Substitutions in a minibinder against a DUF4160 domain-containing protein

The target was a DUF4160 domain-containing protein from Alphaproteobacteria.

Target sequence: MPTIAEFDGIKILMYYQDHDPPHFHVEYGDCEALIRVADLALIEGDVPGRVLRRVNEWARTRQADLALNWVKCRSHVAPDRL

Starting binder sequence: SAEAELLIEAIRLLIRRLQRQRRRGMSREQRRRAARSIRFLREEVERFPEEEQRRMQRLMQQLERLQ

Folding the sequences together gives this model.
């Protein structure tokens, strides 16, 4: 499972050939969450509110890159580090 | 198809980002990254049946004009 970004103790990951809708994974300490690419909504799991805000801030300017990475992962092509 | 819709959405998002970047002036790095992304997307479009490629053709042309 490729790590596509890491900052402030937060890991952002994307699985190869994962199920719809397009999403990425957030790991922070023992916490995990899934965030939908289209609207940056938390769709599964839980992370502290500050972590969610930081992730949304980071992702808001990168939604095109995240969507591209999803297409790459769907085709089993390595995603870009963001 | 569902796969085509995902690709279409990725293309639309990149169009919007490139339009914004062009308004601000694109750096050399931004232009190079755009070129790589467009090349990848073009190759992905070509993997679809001709029928679905037609749906994406106008969007790809728009994207390519922005680089």
């Amino acid at each position: 499972m490729p790590t596509i970004a890491e900052f402030d103790g937060i890991k952002i990951l994307m699985y190869y050939q994962d199920h719809d809708p397009p999403h990425f994974h957030v790991e922070y300490g023992d916490c995990e969450a899934l965030i939908r690419v289209a609207d940056l909504a938390l769709i599964e799991g839980d992370v502290p509110g500050r972590v969610l805000r930081r992730v949304n801030e980071w992702a808001r300017t990168r939604q095109a890159d995240l969507a591209l990475n999803w297409v790459k992962c769907r085709s089993h092509v390595a995603p870009d580090r963001l | 198809s569902a796969e085509a819709e995902l690709l279409i959405e990725a293309i639309r998002l990149l169009i919007r980002r490139l339009q914004r970047q062009r308004r601000r002036g694109m750096s050399r790095e931004q232009r190079r990254r755009a070129a790589r992304s467009i090349r990848f997307l073009r190759e992905e479009v070509e993997r679809f049946p001709e029928e679905e490629q037609r749906r994406m053709q106008r969007l790809m042309q728009q994207l390519e004009r922005l680089q």

Structures and changes in binding were predicted computationally, not measured at the bench.

The first variant combined Phe40Leu, Glu44Asp and Arg47Ile in the binder's second helix. Phe40 had rested on target Val71 and Lys72, while Glu44 hydrogen-bonded to target Ser75, which Arg47 grazed. The variant scored far below the starting design, which remained the incumbent. It could not be placed reliably on the target, so no contacts explained the loss.

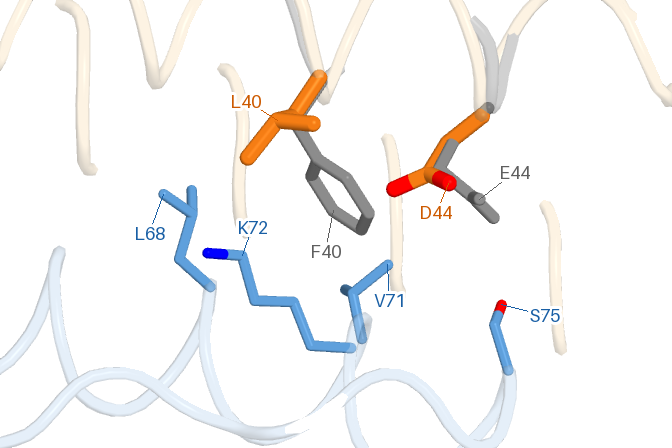
Phe40Leu and Glu44Asp overlaid on the earlier pose near target Leu68, Val71, Lys72 and Ser75, with old side chains gray, new ones orange and target residues blue. Each close-up shows one of several predicted models, with close polar atoms joined by dashes; the discussion ignores those that don't recur across predictions.

Ala10Val enlarged a first-helix residue that touched target Ala67. Computed binding rose sharply, and the variant became the incumbent. Valine reached target Leu68 and Val71 as well as Ala67, probably filling hydrophobic space that alanine had left open.

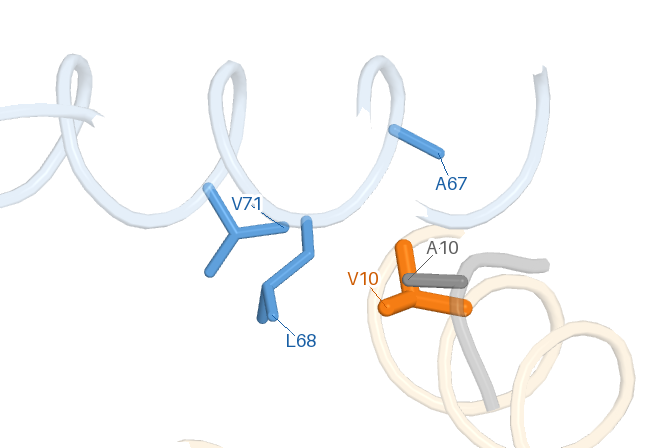
Ala10Val with target Ala67, Leu68 and Val71.

Glu9Trp, Arg24Gln and Ser37Asp came next. Neither Glu9 nor Arg24 had a stable contact, and Ser37 only brushed target Leu68. The variant scored above the incumbent, and all three substitutions were carried forward. Trp9, on the first helix, lay against target Pro22, Val37, Ala38 and Ala67, while Gln24 stayed free. Asp37 touched target Leu68 but sat near the like charges of target Asp65 and Asp80. Burial of the large indole ring was the likeliest benefit, although this variant did not isolate it.

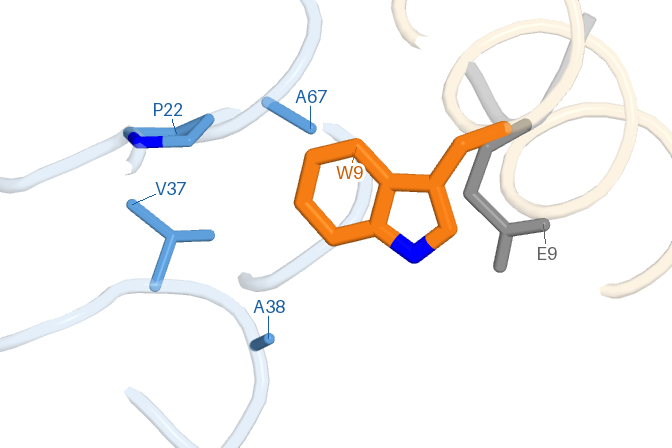
Glu9Trp with target Pro22, Val37, Ala38 and Ala67.

Arg33Ser, Arg36Met and Phe40Ser altered the second helix. Arg33 had formed salt bridges with target Asp65 and Asp80, Arg36 had paired with the same Asp80, and Phe40 had covered target Leu68, Val71, Lys72 and Val77. Computed binding fell steeply. In a shifted pose, Ser33 had no partner, Met36 touched target Val77, and Ser40 met target Val71 and hydrogen-bonded to Ser75. Lost salt bridges and reduced hydrophobic cover may both have contributed.

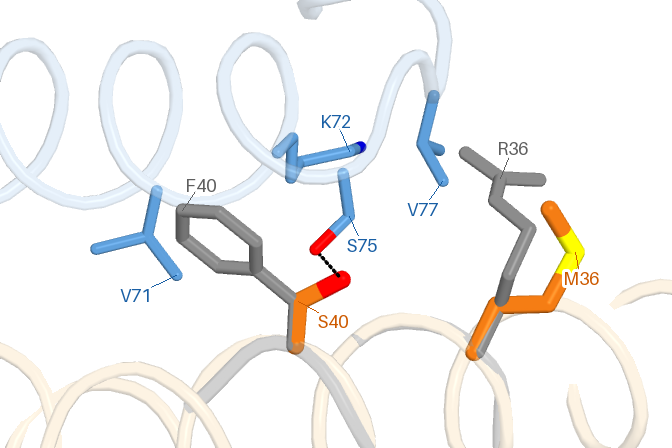
Phe40Ser and Arg36Met near target Val71, Lys72, Ser75 and Val77, with the old binder overlaid on the new pose.

Trp9Ile removed the indole from the target patch of Pro22, Val37, Ala38 and Ala67. The variant scored below the incumbent. Isoleucine made no lasting contact, suggesting that hydrophobicity without sufficient reach was not enough.

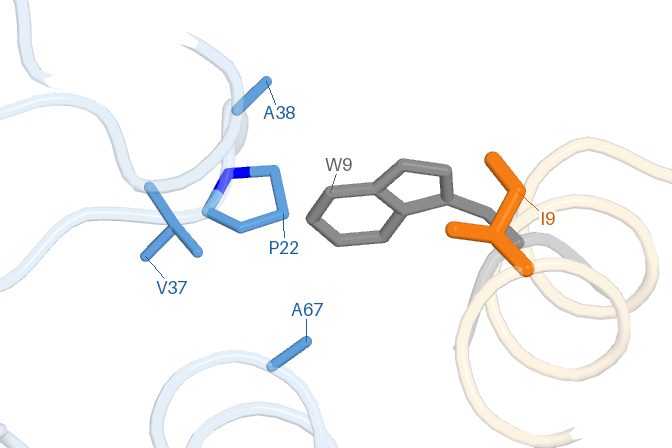
Trp9Ile with target Pro22, Val37, Ala38 and Ala67.

Glu5Ala replaced a first-helix residue that had no regular partner on the target. Computed binding was essentially unchanged. Alanine had no partner either, consistent with a position outside the interface.

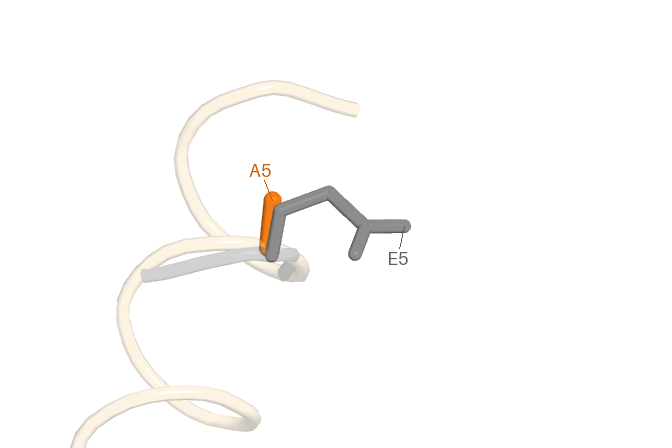
Glu5Ala, with no target residue near enough to draw.

Arg33Lys changed the side chain that bridged target Asp65 and Asp80. The variant scored level with the incumbent. Lys33 kept the bridge to Asp65, while both it and binder Arg36 lacked one to Asp80, implying that pairing with this aspartate was dispensable.

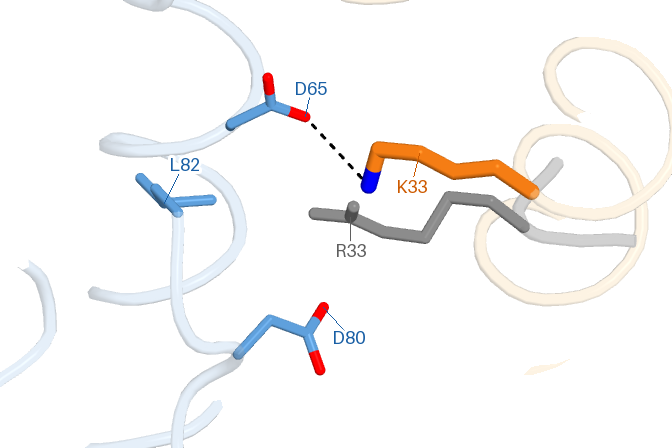
Arg33Lys with target Asp65, Asp80 and Leu82.

Arg33Lys was then combined with Glu50Arg and Glu64Arg, which reversed two third-helix charges that did not engage the target. Computed binding barely moved. Lys33 this time bridged both target aspartates, and the new arginines found no partners. Lysine thus appeared an adequate stand-in for Arg33.

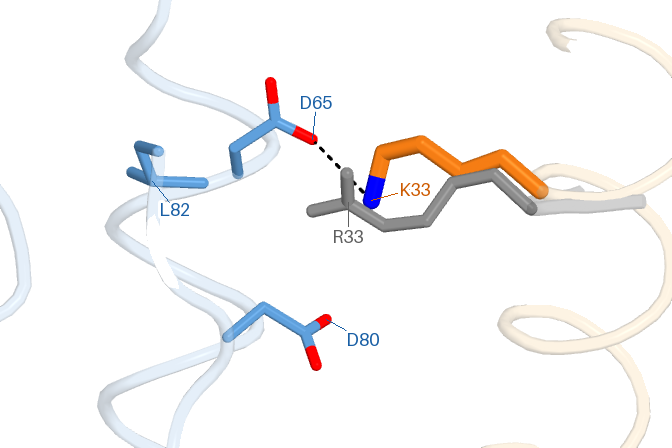
Arg33Lys with target Asp65, Asp80 and Leu82.

The next variant carried Leu7Phe, Trp9Leu and Phe40Asp. Leu7 and Phe40 had shared target Val71, and Trp9 had covered the patch around target Pro22. It scored far below the incumbent. The binder adopted a different pose, with Phe7 on target Pro22 and Val71, Leu9 grazing target Ala64, and Asp40 hydrogen-bonded to target Ser75. Losing two large aromatic side chains together probably undermined the original fit.

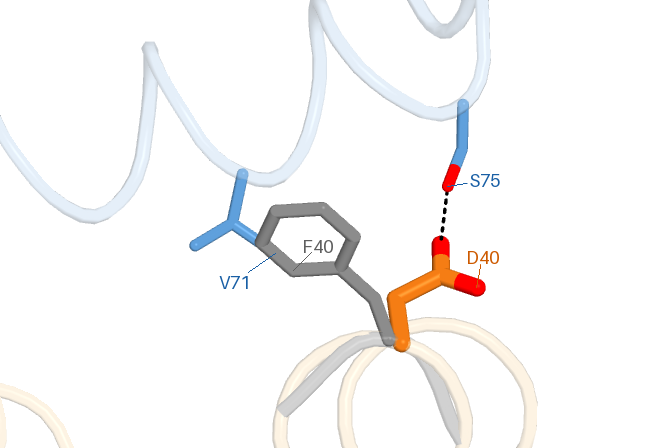
Phe40Asp near target Val71 and Ser75, with the old binder overlaid on the new pose.

Leu6Tyr, Phe40Val and Glu44Asp were tested together. Leu6 had leaned on target Trp70 and Val71, Phe40 had spanned the surface around target Val71, and Glu44 had bonded to target Ser75. Computed binding held steady. Tyr6 contacted target Pro22, Ala67 and Trp70 and hydrogen-bonded to the Ala67 backbone. Val40 retained only target Lys72, while Asp44 touched target Val71 and formed a salt bridge with target Arg74. These new interactions may have offset the smaller side chain at position 40.

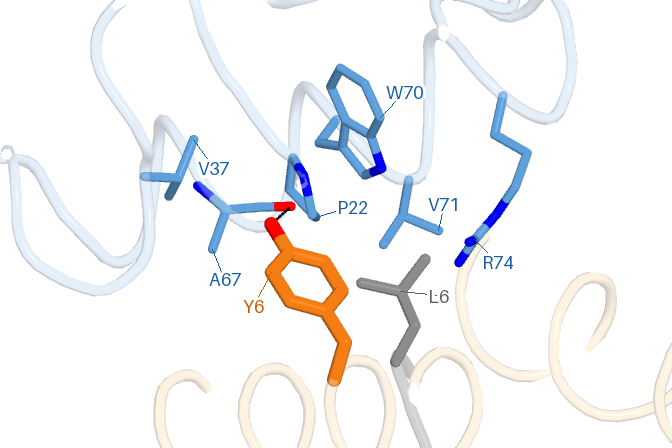
Leu6Tyr with target Pro22, Val37, Ala67, Trp70, Val71 and Arg74.

Trp9Glu restored the starting residue in place of the ring that covered the target's Pro22 patch. Computed binding dropped sharply. Glutamate made no stable contact, and binder Leu7 and Val10 both came off target Val71. This reversion pointed to tryptophan as the source of the earlier three-substitution gain.

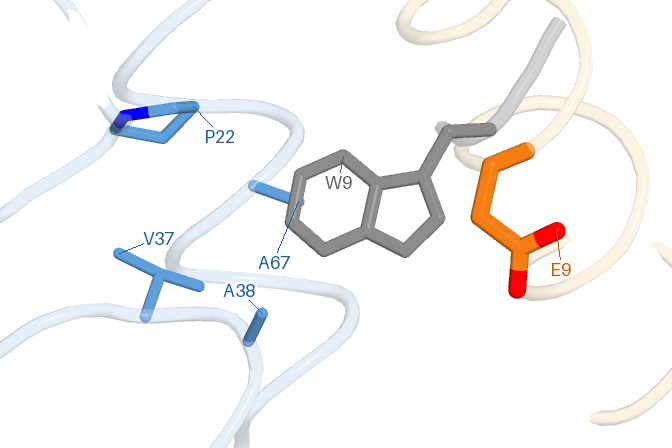
Trp9Glu with target Pro22, Val37, Ala38 and Ala67.

Trp9Asp put a shorter acid opposite the same patch. The variant scored far below the incumbent. Aspartate did not engage the target, and the same neighboring contacts disappeared. A small carboxylate was presumably a poor match for this nonpolar surface.

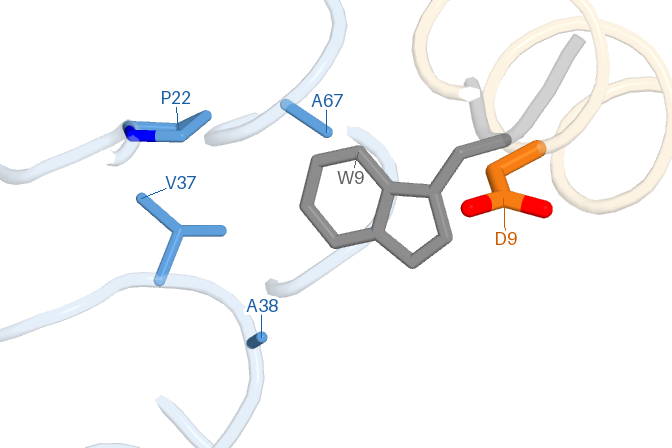
Trp9Asp with target Pro22, Val37, Ala38 and Ala67.

Arg36Val removed a positive charge that paired with target Asp80 but also lay close to target Lys72. The variant scored on a par with the incumbent. Valine stayed clear of the target, so the lost attraction and relieved repulsion may have cancelled, or both may have been minor.

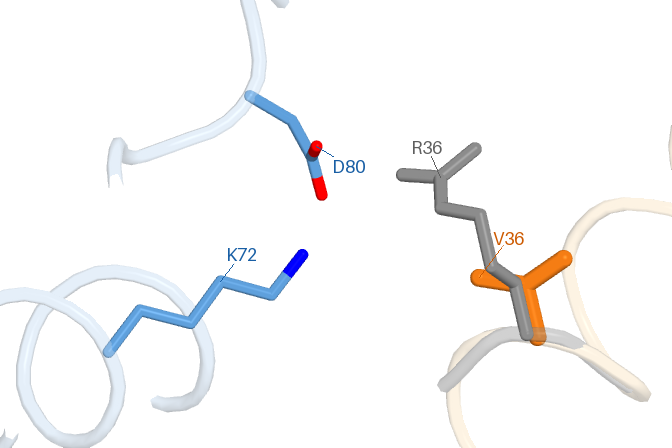
Arg36Val with target Lys72 and Asp80.

Trp9Ala and Val10Ala trimmed two residues that flanked target Ala67, and Arg55Glu changed a third-helix residue away from the interface. Computed binding went down markedly. The pose shifted, Ala10 kept only target Ala67, and neither Ala9 nor Glu55 held a contact. The loss most likely came from stripping hydrophobic bulk from the first helix.

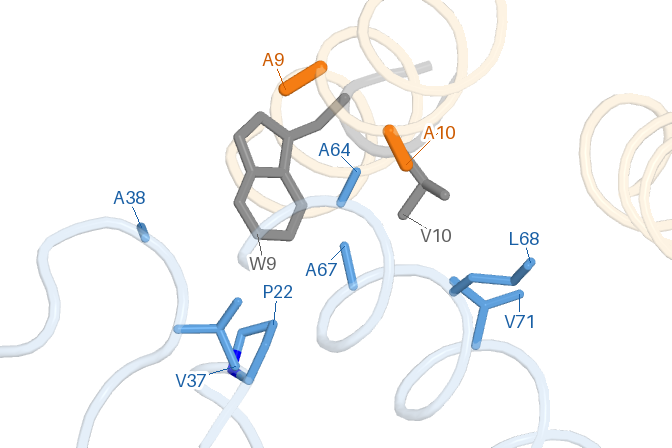
Val10Ala and Trp9Ala with target Pro22, Val37, Ala38, Ala64, Ala67, Leu68 and Val71.

Trp9Phe exchanged the indole on the target's Pro22 patch for another aromatic ring. The variant scored far below the incumbent. Phenylalanine reached only target Ala67, and binder Val10 lost target Val71, suggesting that the indole's size and shape mattered beyond aromaticity. The contacts did not explain why phenylalanine fared worse than isoleucine.

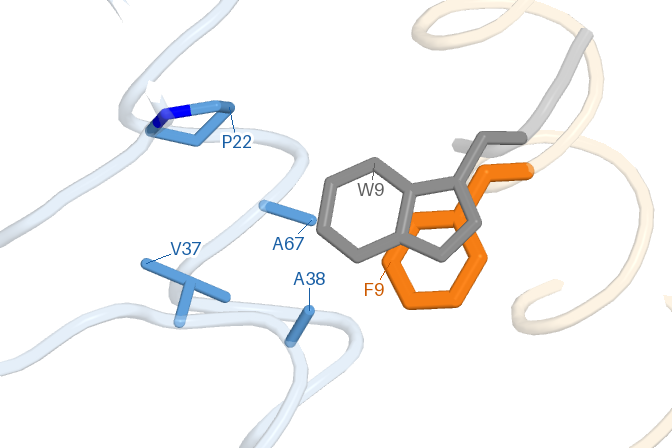
Trp9Phe with target Pro22, Val37, Ala38 and Ala67.

Leu7Ile, Val10Ile and Arg17Asn all lay in the first helix. Leu7 and Val10 had both touched target Val71, while Arg17 had rested on target Ala64 and paired with target Asp65. Computed binding fell a long way. Ile7 kept its contact, but Ile10 retained only target Ala67 and Leu68, Asn17 merely skimmed target Ala64, and Trp9 slipped off target Pro22. The missing salt bridge, crowding at position 10, or both could have been responsible.

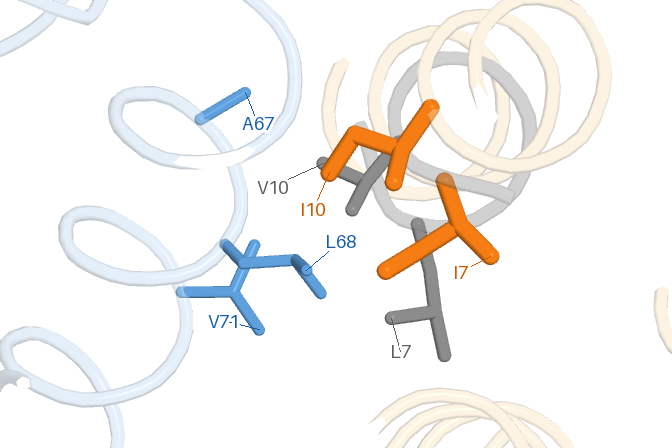
Val10Ile and Leu7Ile with target Ala67, Leu68 and Val71.

Another variant joined Glu3Asp, Leu41Phe and Glu44Gln. Glu3 had scarcely reached target Arg74, Leu41 had sat against target Leu68, and Glu44 had hydrogen-bonded to target Ser75. It scored below the incumbent. Asp3 gained a salt bridge to target Arg74, and Phe41 and Gln44 kept their predecessors' partners, so the contacts offered no clear reason.

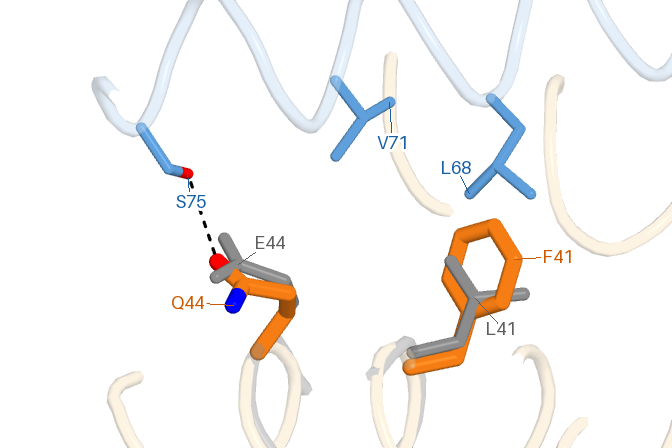
Glu44Gln and Leu41Phe with target Leu68, Val71 and Ser75.

Leu7Phe, applied alone, enlarged a side chain resting on target Val71. Computed binding stayed about the same. Phenylalanine kept that contact, which suggested that the position had room to spare but offered little more to grip.

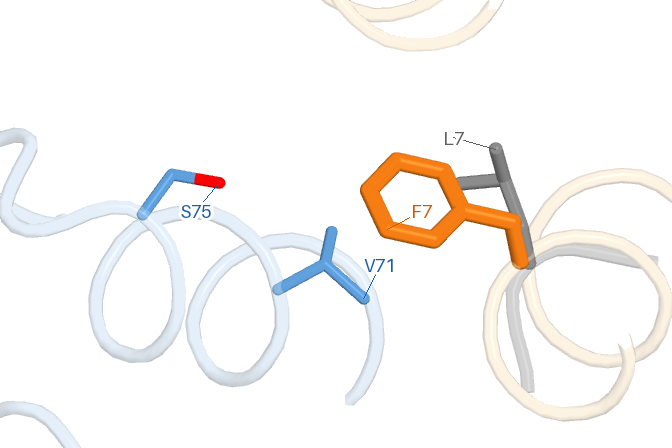
Leu7Phe with target Val71 and Ser75.

Val10Ile was also combined with Arg36Ile and Asp37Ile. Val10 had nestled among target Ala67, Leu68 and Val71, Arg36 had paired with target Asp80, and Asp37 had touched target Leu68. The variant scored far below the incumbent. No dependable pose emerged to show why. Ile10 had now appeared in two large losses, hinting that it was too bulky, but it was never tested alone.

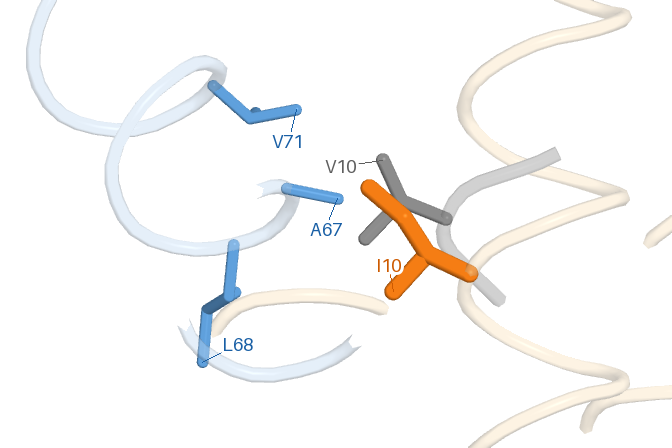
Val10Ile with target Ala67, Leu68 and Val71.

The best design overall carried Glu9Trp, Ala10Val, Arg24Gln and Ser37Asp. It scored far above the starting design, and its interface was predicted with confidence.

Final binder sequence: SAEAELLIWVIRLLIRRLQRQRRQGMSREQRRRAARDIRFLREEVERFPEEEQRRMQRLMQQLERLQ

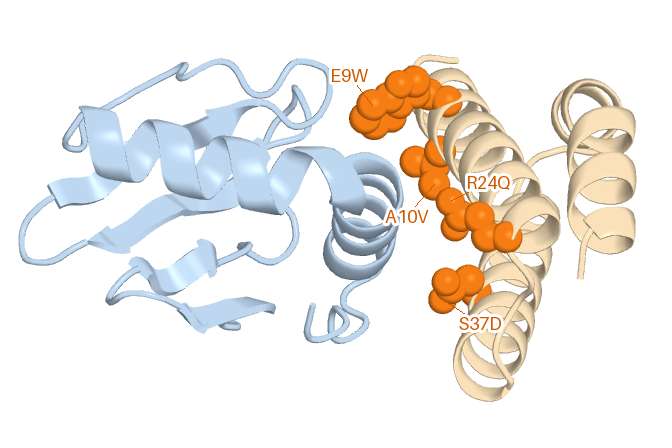
The whole final complex, with the target pale blue, the binder pale orange and side chains that differ from the start as orange spheres.

The predictions favored a binder that covered the target's nonpolar surface with closely fitted side chains. The best-supported choices were tryptophan at position 9, against target Pro22, Val37, Ala38 and Ala67, and valine at position 10, against target Ala67, Leu68 and Val71. Binder Leu6, Leu7, Leu13, Phe40 and Leu41 extended this hydrophobic face, with phenylalanine also tolerated at position 7. At its edges, Arg17 and either arginine or lysine at position 33 paired with target Asp65, and Glu44 hydrogen-bonded to target Ser75, although the value of these bonds was not isolated. Binder positions 5, 36, 50 and 64 accepted the changes tried.

The predictions disfavored every tested replacement of Trp9, alanine at position 10 and, less certainly, isoleucine there. They also argued against shrinking Phe40, which was tried only in combinations and held level only alongside new contacts from Tyr6 and Asp44.